# Designing a minibinder against a Cyanovirin-N domain-containing protein

A tryptophan, with its broad two-ring side chain, sits in a loop just ahead of a helix on our target, a Cyanovirin-N domain-containing protein from Dikarya. An 82-residue minibinder lays its strands across this site. All structures and all shifts in binding described here come from computation, and none has been checked by experiment.

Target sequence: MRLSFILATTVLGAANWALAGHNCKCQDTSTGTQWNALTEKVCIEQAGTIGSVTHACGLNIQYHGDQSHQCSSSLNCLDSGAFVDRCRALGTPGAYCWN

Starting binder: QKLNIKDVEFIVDGDDYIAAKVYLKDGTVIILEGEKGSPFKDLKYLLKLKKEGKYKELIKEIEEFVKKNSPEYVQYSKYKLQ

Here is the predicted structure of the unmutated complex.
């Protein structure tokens, strides 16, 4: 007799890999352009906002104009939803975020 | 080099950020960006020229902006608009 068992498990922190908190940039998907100075502006804002709550995150969030012009956090500190919303509020269609 | 510019739209956020979307006749889009310190004042001048209807001067100054500024502040579209 075979027992079929469906286990629904909620794992804390699973949202991090779904939300891509390592890297973000403001991007116009209709033209494929990245908005480098806007990305830096939003990155600095996130470092300040998140750093006011979690100091280690504020120190870890950095803009890398010497790489692909992305905002990065090796500690997964970025709020990708807020990054997207902020890029849109500043005049772009949104952001691209990845791990 | 000469750009066949169709239209220019501006985005302004206070005195901290300004950008121009430059639409070329072939469907290419060029993004010009300025932030406090550099080259914000150059982009404000472009906006002034547009508001004053000085379009030949605006085109010339956009061409100079593209020539003299780094990829940090001048970005070409990956795809042409259809």
């Amino acid at each position: 007799m075979r027992l079929s068992f469906i286990l629904a498990t909620t794992v804390l922190g699973a949202a991090n890999w779904a939300l891509a908190g390592h890297n973000c940039k403001c991007q116009d998907t209709s033209t494929g352009t990245q908005w480098n100075a806007l990305t830096e502006k939003v990155c600095i804002e996130q470092a300040g906002t998140i750093g006011s709550v979690t100091h280690a995150c504020g120190l870890n969030i950095q803009y890398h104009g010497d790489q692909s012009h992305q905002c990065s956090s090796s500690l997964n500190c970025l709020d990708s939803g807020a990054f997207v919303d902020r890029c849109r509020a500043l005049g772009t269609p949104g952001a691209y975020c990845w791990n | 080099q000469k750009l066949n510019i169709k239209d220019v739209e501006f985005i302004v956020d206070g005195d901290d950020y300004i950008a121009a979307k430059v639409y070329l006749k072939d469907g290419t889009v060029i993004i010009l960006e300025g932030e406090k310190g550099s080259p914000f004042k150059d982009l404000k001048y472009l906006l002034k020229l547009k508001k004053e209807g000085k379009y030949k001067e605006l085109i010339k100054e956009i061409e100079e902006f593209v020539k003299k500024n780094s990829p940090e502040y001048v970005q070409y579209s990956k795809y042409k608009l259809q």

At the start, binder residues Ile11, Lys21, Ile31 and Glu33 surround that tryptophan, Trp35. Each step makes one or more substitutions in the best design so far.

1. Q: Binder Ala19, on the second strand, only grazes target Trp35. What does A19M do? A: Predicted binding is greatly improved, and the substitution is kept. Met19 rests against Trp35, probably filling space that alanine left empty. Other contacts shift too, with binder Lys21 gaining a hydrogen bond to the backbone of target Gly91.

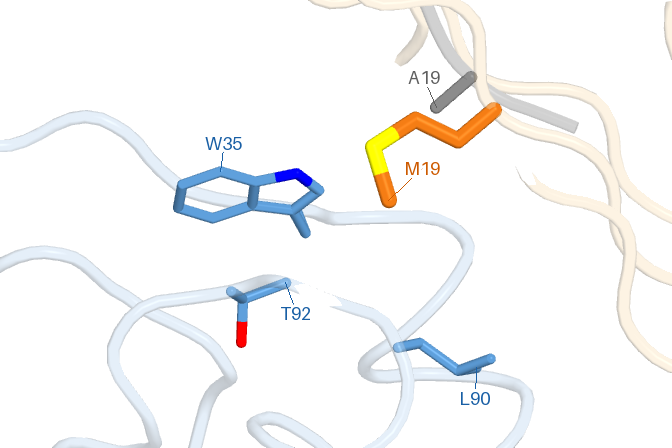
A19M near target Trp35, Leu90 and Thr92, with the old side chain gray, the new one orange and target residues blue. Dashes in these pictures mark polar contacts in a single prediction; only those that persist from model to model count as bonds in the text.

2. Q: Binder Val29, on the third strand, has no lasting contact with the target. How does V29Y fare? A: Predicted binding is essentially unchanged, so valine stays. The tyrosine hydrogen-bonds to target Asp28 and Thr33, but binder Lys21 loses its bond to Gly91 and binder Glu72 rearranges its contacts, so gains and losses may cancel.

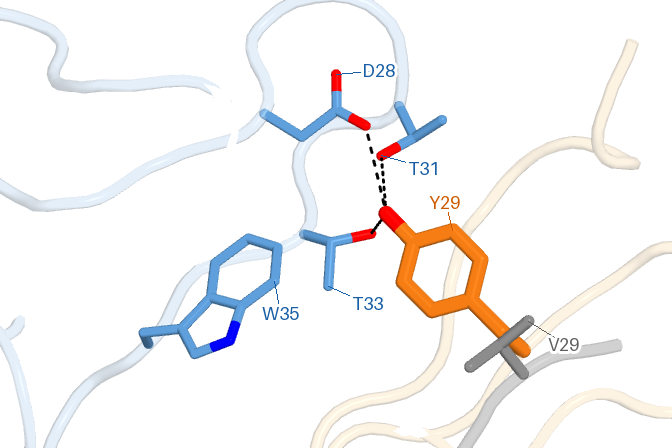
V29Y beside target Asp28, Thr31, Thr33 and Trp35.

3. Q: Binder loop residue Glu72 touches target Asn36 and His69 and lies near the similarly charged Glu40, while binder Val29 and Tyr79 have no steady partners. What comes of V29Y+E72M+Y79F? A: Predicted binding is improved, and all three carry forward. Tyr29 hydrogen-bonds to target Asp28, Thr31 and Thr33, Met72 lies against Asn36, Ala37, Glu40 and Tyr63, and Phe79 brushes Thr31. Trading charge repulsion for packing plausibly helps, though the credit cannot be divided.

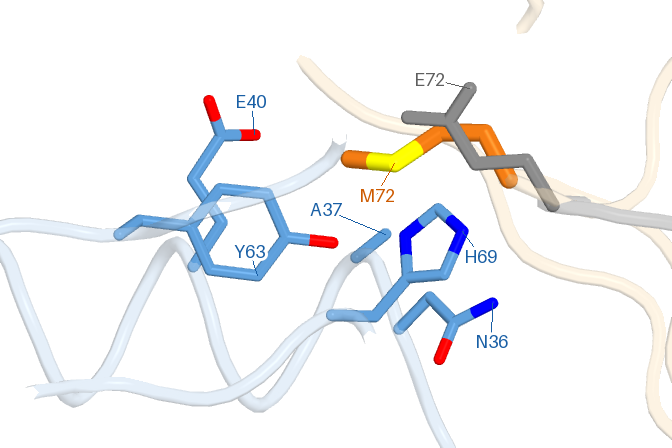
E72M among target Asn36, Ala37, Glu40, Tyr63 and His69.

4. Q: Binder Glu33, on the third strand, hydrogen-bonds to the backbone of target Asn36, Ala37 and Leu38. Tyr29 and Phe79 hold the contacts just described. What about Y29K+E33Y+F79Y? A: Predicted binding is sharply reduced, and no reliable bound arrangement emerges. Lost hydrogen bonds at either position 29 or 33 could be responsible.

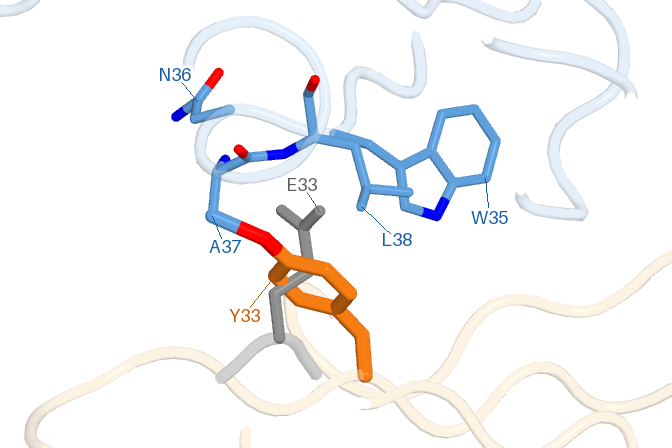
E33Y beside target Trp35, Asn36, Ala37 and Leu38.

5. Q: Besides making those backbone bonds, binder Glu33 leans on target Trp35 and Ala37. What does E33Y do alone? A: It too leaves predicted binding greatly reduced and the binder's placement uncertain. Backbone NH groups at the start of a helix lack partners, and a carboxylate probably satisfies them as tyrosine cannot.

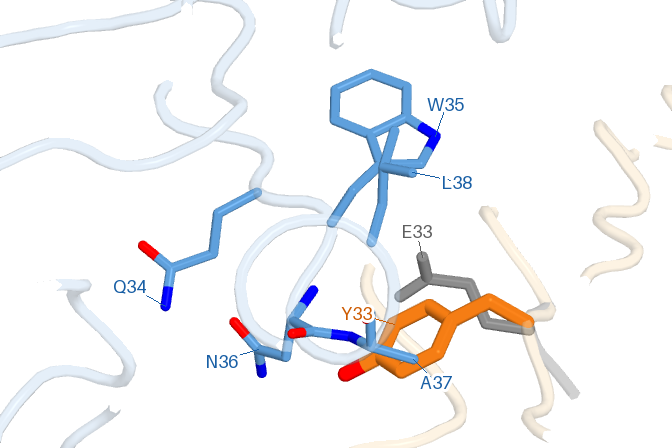
E33Y overlaid on the earlier pose, with target Gln34 through Leu38.

6. Q: Binder Ile11, on the first strand, now rests on target Leu90. What follows from I11F? A: Predicted binding is much reduced, with no dependable model of the complex. The rigid ring may be too bulky for this spot.

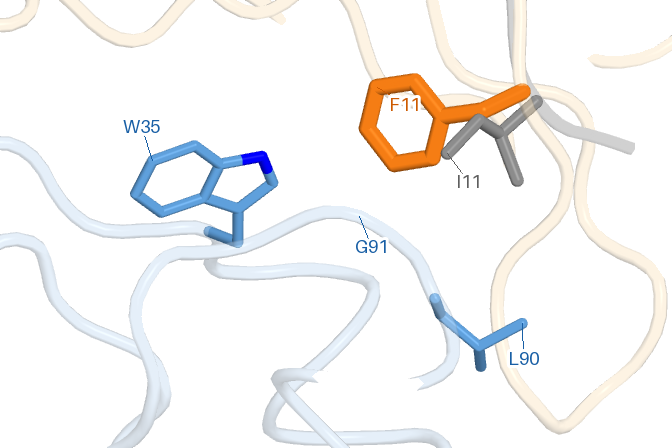
I11F overlaid on the earlier pose, near target Trp35, Leu90 and Gly91.

7. Q: Binder Gln75, on the fourth strand, lies against target Gln34. How does Q75F turn out? A: The result is strongly reduced predicted binding, without a settled position for the binder. Phenylalanine may suit this polar neighbour poorly, though that contact hardly explains so large a loss.

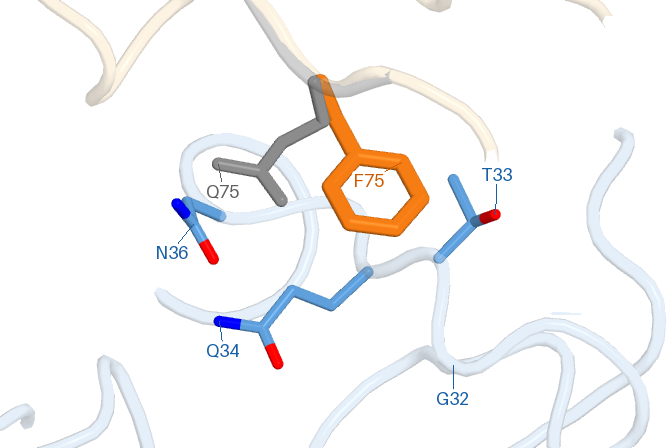
Q75F overlaid on the earlier pose, near target Gly32, Thr33, Gln34 and Asn36.

8. Q: In the binder's loops, Met72 covers the patch around target Tyr63, Tyr73 meets Ala37, and Ser77 skims Thr31 and Thr33. What does M72F+Y73I+S77L bring? A: Predicted binding is greatly reduced, and the binder cannot be placed with confidence. The reshaped side chains may fit badly, but none can be singled out.

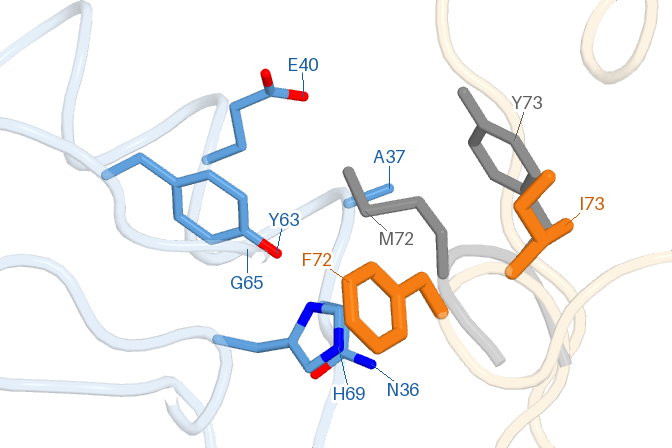
M72F and Y73I overlaid on the earlier pose, near target Asn36, Ala37, Glu40 and Tyr63.

9. Q: Binder Ile11 touches target Leu90, binder Tyr17 spans target Ala37, Leu38 and Lys41, and binder Glu35 sits near target Glu40. What happens with I11L+Y17M+E35K? A: Predicted binding is steeply reduced, leaving no trustworthy pose. Lysine should relieve a charge repulsion, so disturbed packing at 11 or 17 is a reasonable but unproven suspect.

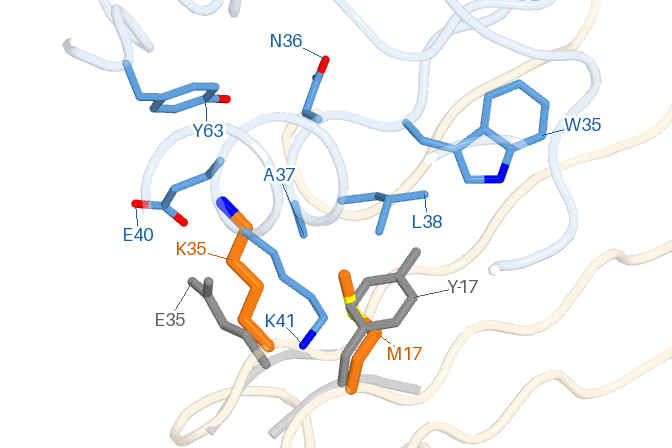
Y17M and E35K overlaid on the earlier pose, near target Ala37, Leu38, Glu40 and Lys41.

10. Q: Binder Glu33 bonds to the target backbone from Asn36 to Leu38. What is the effect of E33F? A: Predicted binding is greatly reduced, and the docking becomes uncertain. Phenylalanine cannot make those bonds, and an aromatic ring near target Trp35 apparently does not compensate.

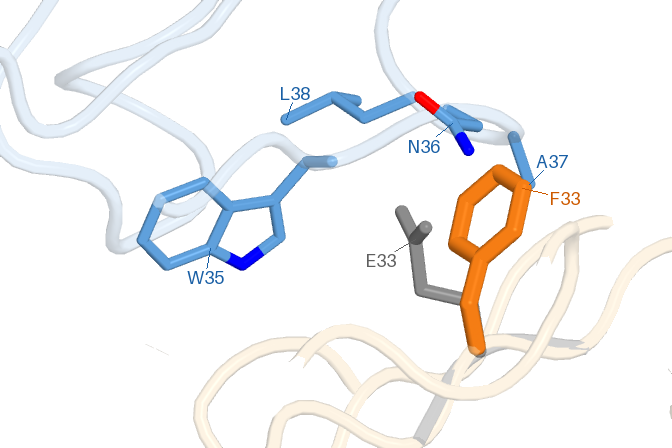
E33F overlaid on the earlier pose, with target Trp35 through Leu38.

11. Q: Binder Tyr17, on the second strand, lies across target Ala37, Leu38 and Lys41. How does Y17I do? A: This substitution leaves predicted binding far reduced, with no clear bound pose. A short, branched side chain probably cannot cover the helix as the flat ring does.

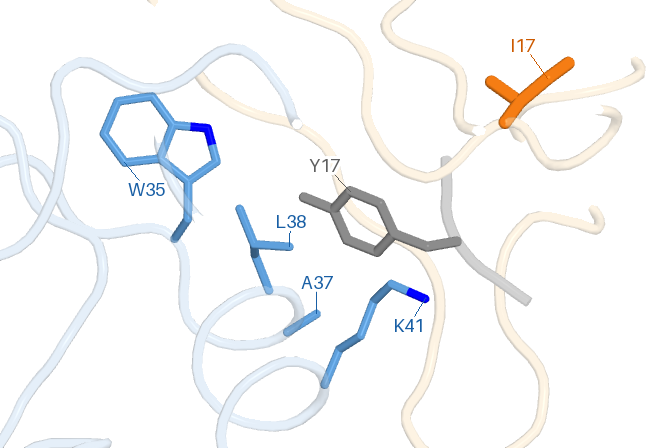
Y17I overlaid on the earlier pose, near target Trp35, Ala37, Leu38 and Lys41.

12. Q: Binder Asp13, on the first strand, forms salt bridges with target Lys41 and Arg86, touches Leu90 and sits near Glu45. What does D13E change? A: Predicted binding is sharply reduced, and no convincing complex appears. The charge is the same, so the extra carbon may push the carboxylate out of position between its partners.

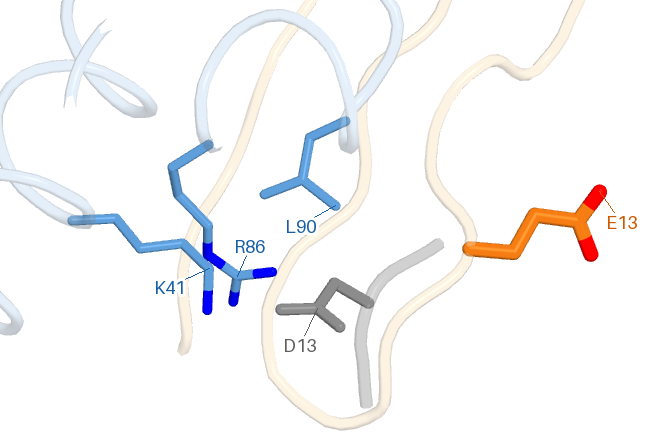
D13E overlaid on the earlier pose, near target Lys41, Arg86 and Leu90.

13. Q: E33K reverses the charge of the binder residue that meets target Trp35 and the backbone just after it. What results? A: Predicted binding is greatly reduced. The binder adopts a different pose, with Lys33 touching target Leu59 and bonding to the backbone of Gly58 and Ile61. A positive charge likely suits the original helix start poorly.

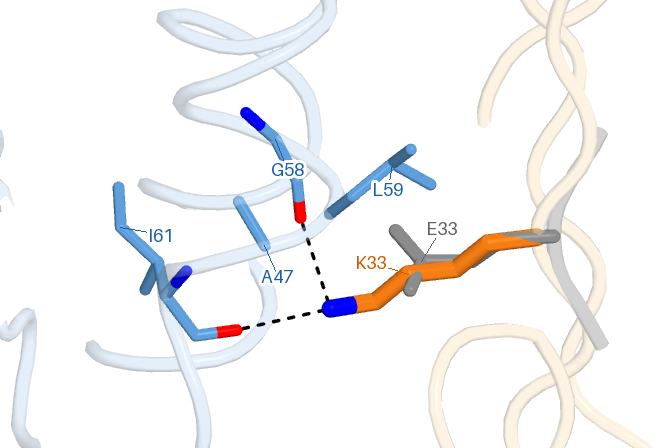
E33K with the old binder overlaid on the new pose, near target Ala47, Gly58, Leu59 and Ile61.

14. Q: Binder Met19 and Glu33 both contact target Trp35, and binder Tyr76 just reaches target Thr33. Where does M19R+E33M+Y76R lead? A: It leads to much reduced predicted binding and an unresolved pose. Losing Glu33's hydrogen bonds could be enough, so the arginines cannot be judged separately.

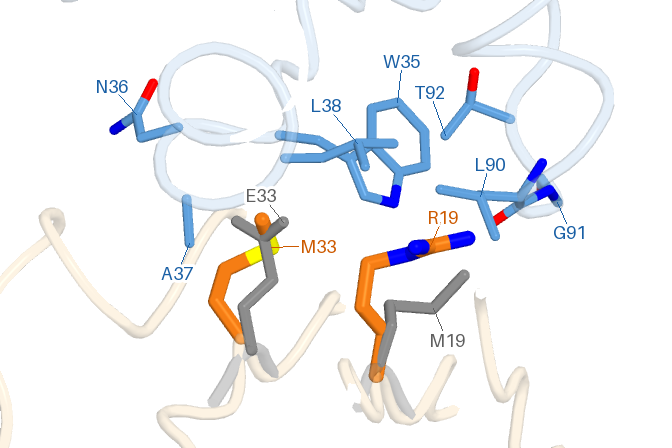
E33M and M19R overlaid on the earlier pose, near target Trp35 through Leu38 and Leu90 through Thr92.

15. Q: Binder Tyr29 hydrogen-bonds to target Asp28, Thr31 and Thr33. What does Y29N do? A: Predicted binding is reduced. Asn29 keeps no steady contact, probably because it is too short. Tyrosine thus appears useful here, although it brought no gain over valine on its own in step 2.

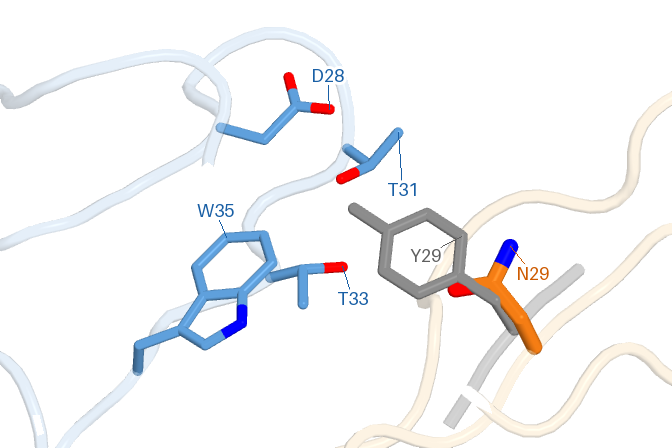
Y29N beside target Asp28, Thr31, Thr33 and Trp35.

16. Q: Binder Ile11 sits against target Leu90. How does I11V fare? A: Predicted binding is improved, and the substitution is kept. Val11 still touches Leu90, and binder Met72 gains contact with target His69. The smaller side chain may let the binder settle more comfortably, though the local contacts do not show why.

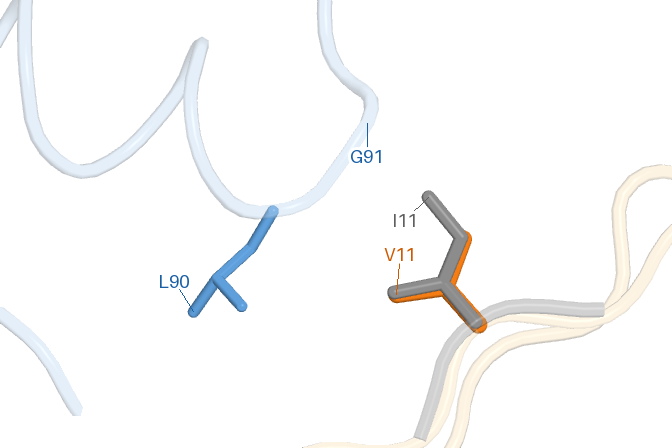
I11V beside target Leu90 and Gly91.

The best design overall carries I11V+A19M+V29Y+E72M+Y79F. Its predicted binding is greatly improved over the start, and its interface is modelled with confidence.

Final binder: QKLNIKDVEFVVDGDDYIMAKVYLKDGTYIILEGEKGSPFKDLKYLLKLKKEGKYKELIKEIEEFVKKNSPMYVQYSKFKLQ

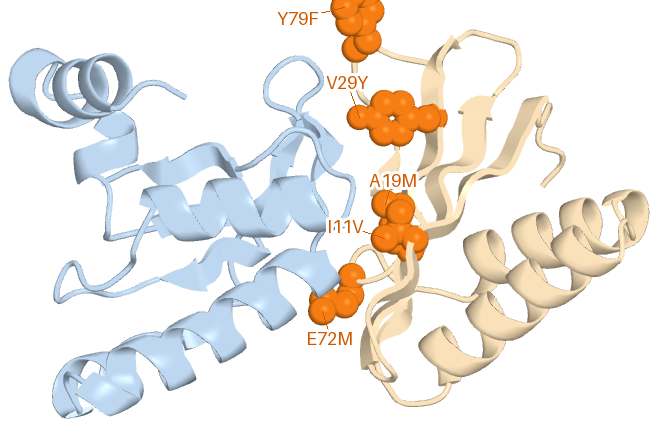
The whole final complex, with the target pale blue, the binder pale orange and side chains that differ from the start as orange spheres.

What does this target want from a binder? The predictions favor two precisely placed acids: binder Glu33 against the backbone of target Asn36 to Leu38, and binder Asp13 between target Lys41 and Arg86. Around them, they favor methionine at 19 on target Trp35, tyrosine at 17 across the adjoining helix, and a small hydrophobic valine at 11 on target Leu90. Tyrosine at 29, reaching target Asp28 and the nearby threonines, and uncharged methionine at 72, beside target Tyr63, are favored as part of a set that includes Phe79.

The predictions argue against aromatic or positive side chains at binder position 33, a longer acid at 13, phenylalanine at 11 or 75, and trading the tyrosines for isoleucine at 17 or asparagine at 29.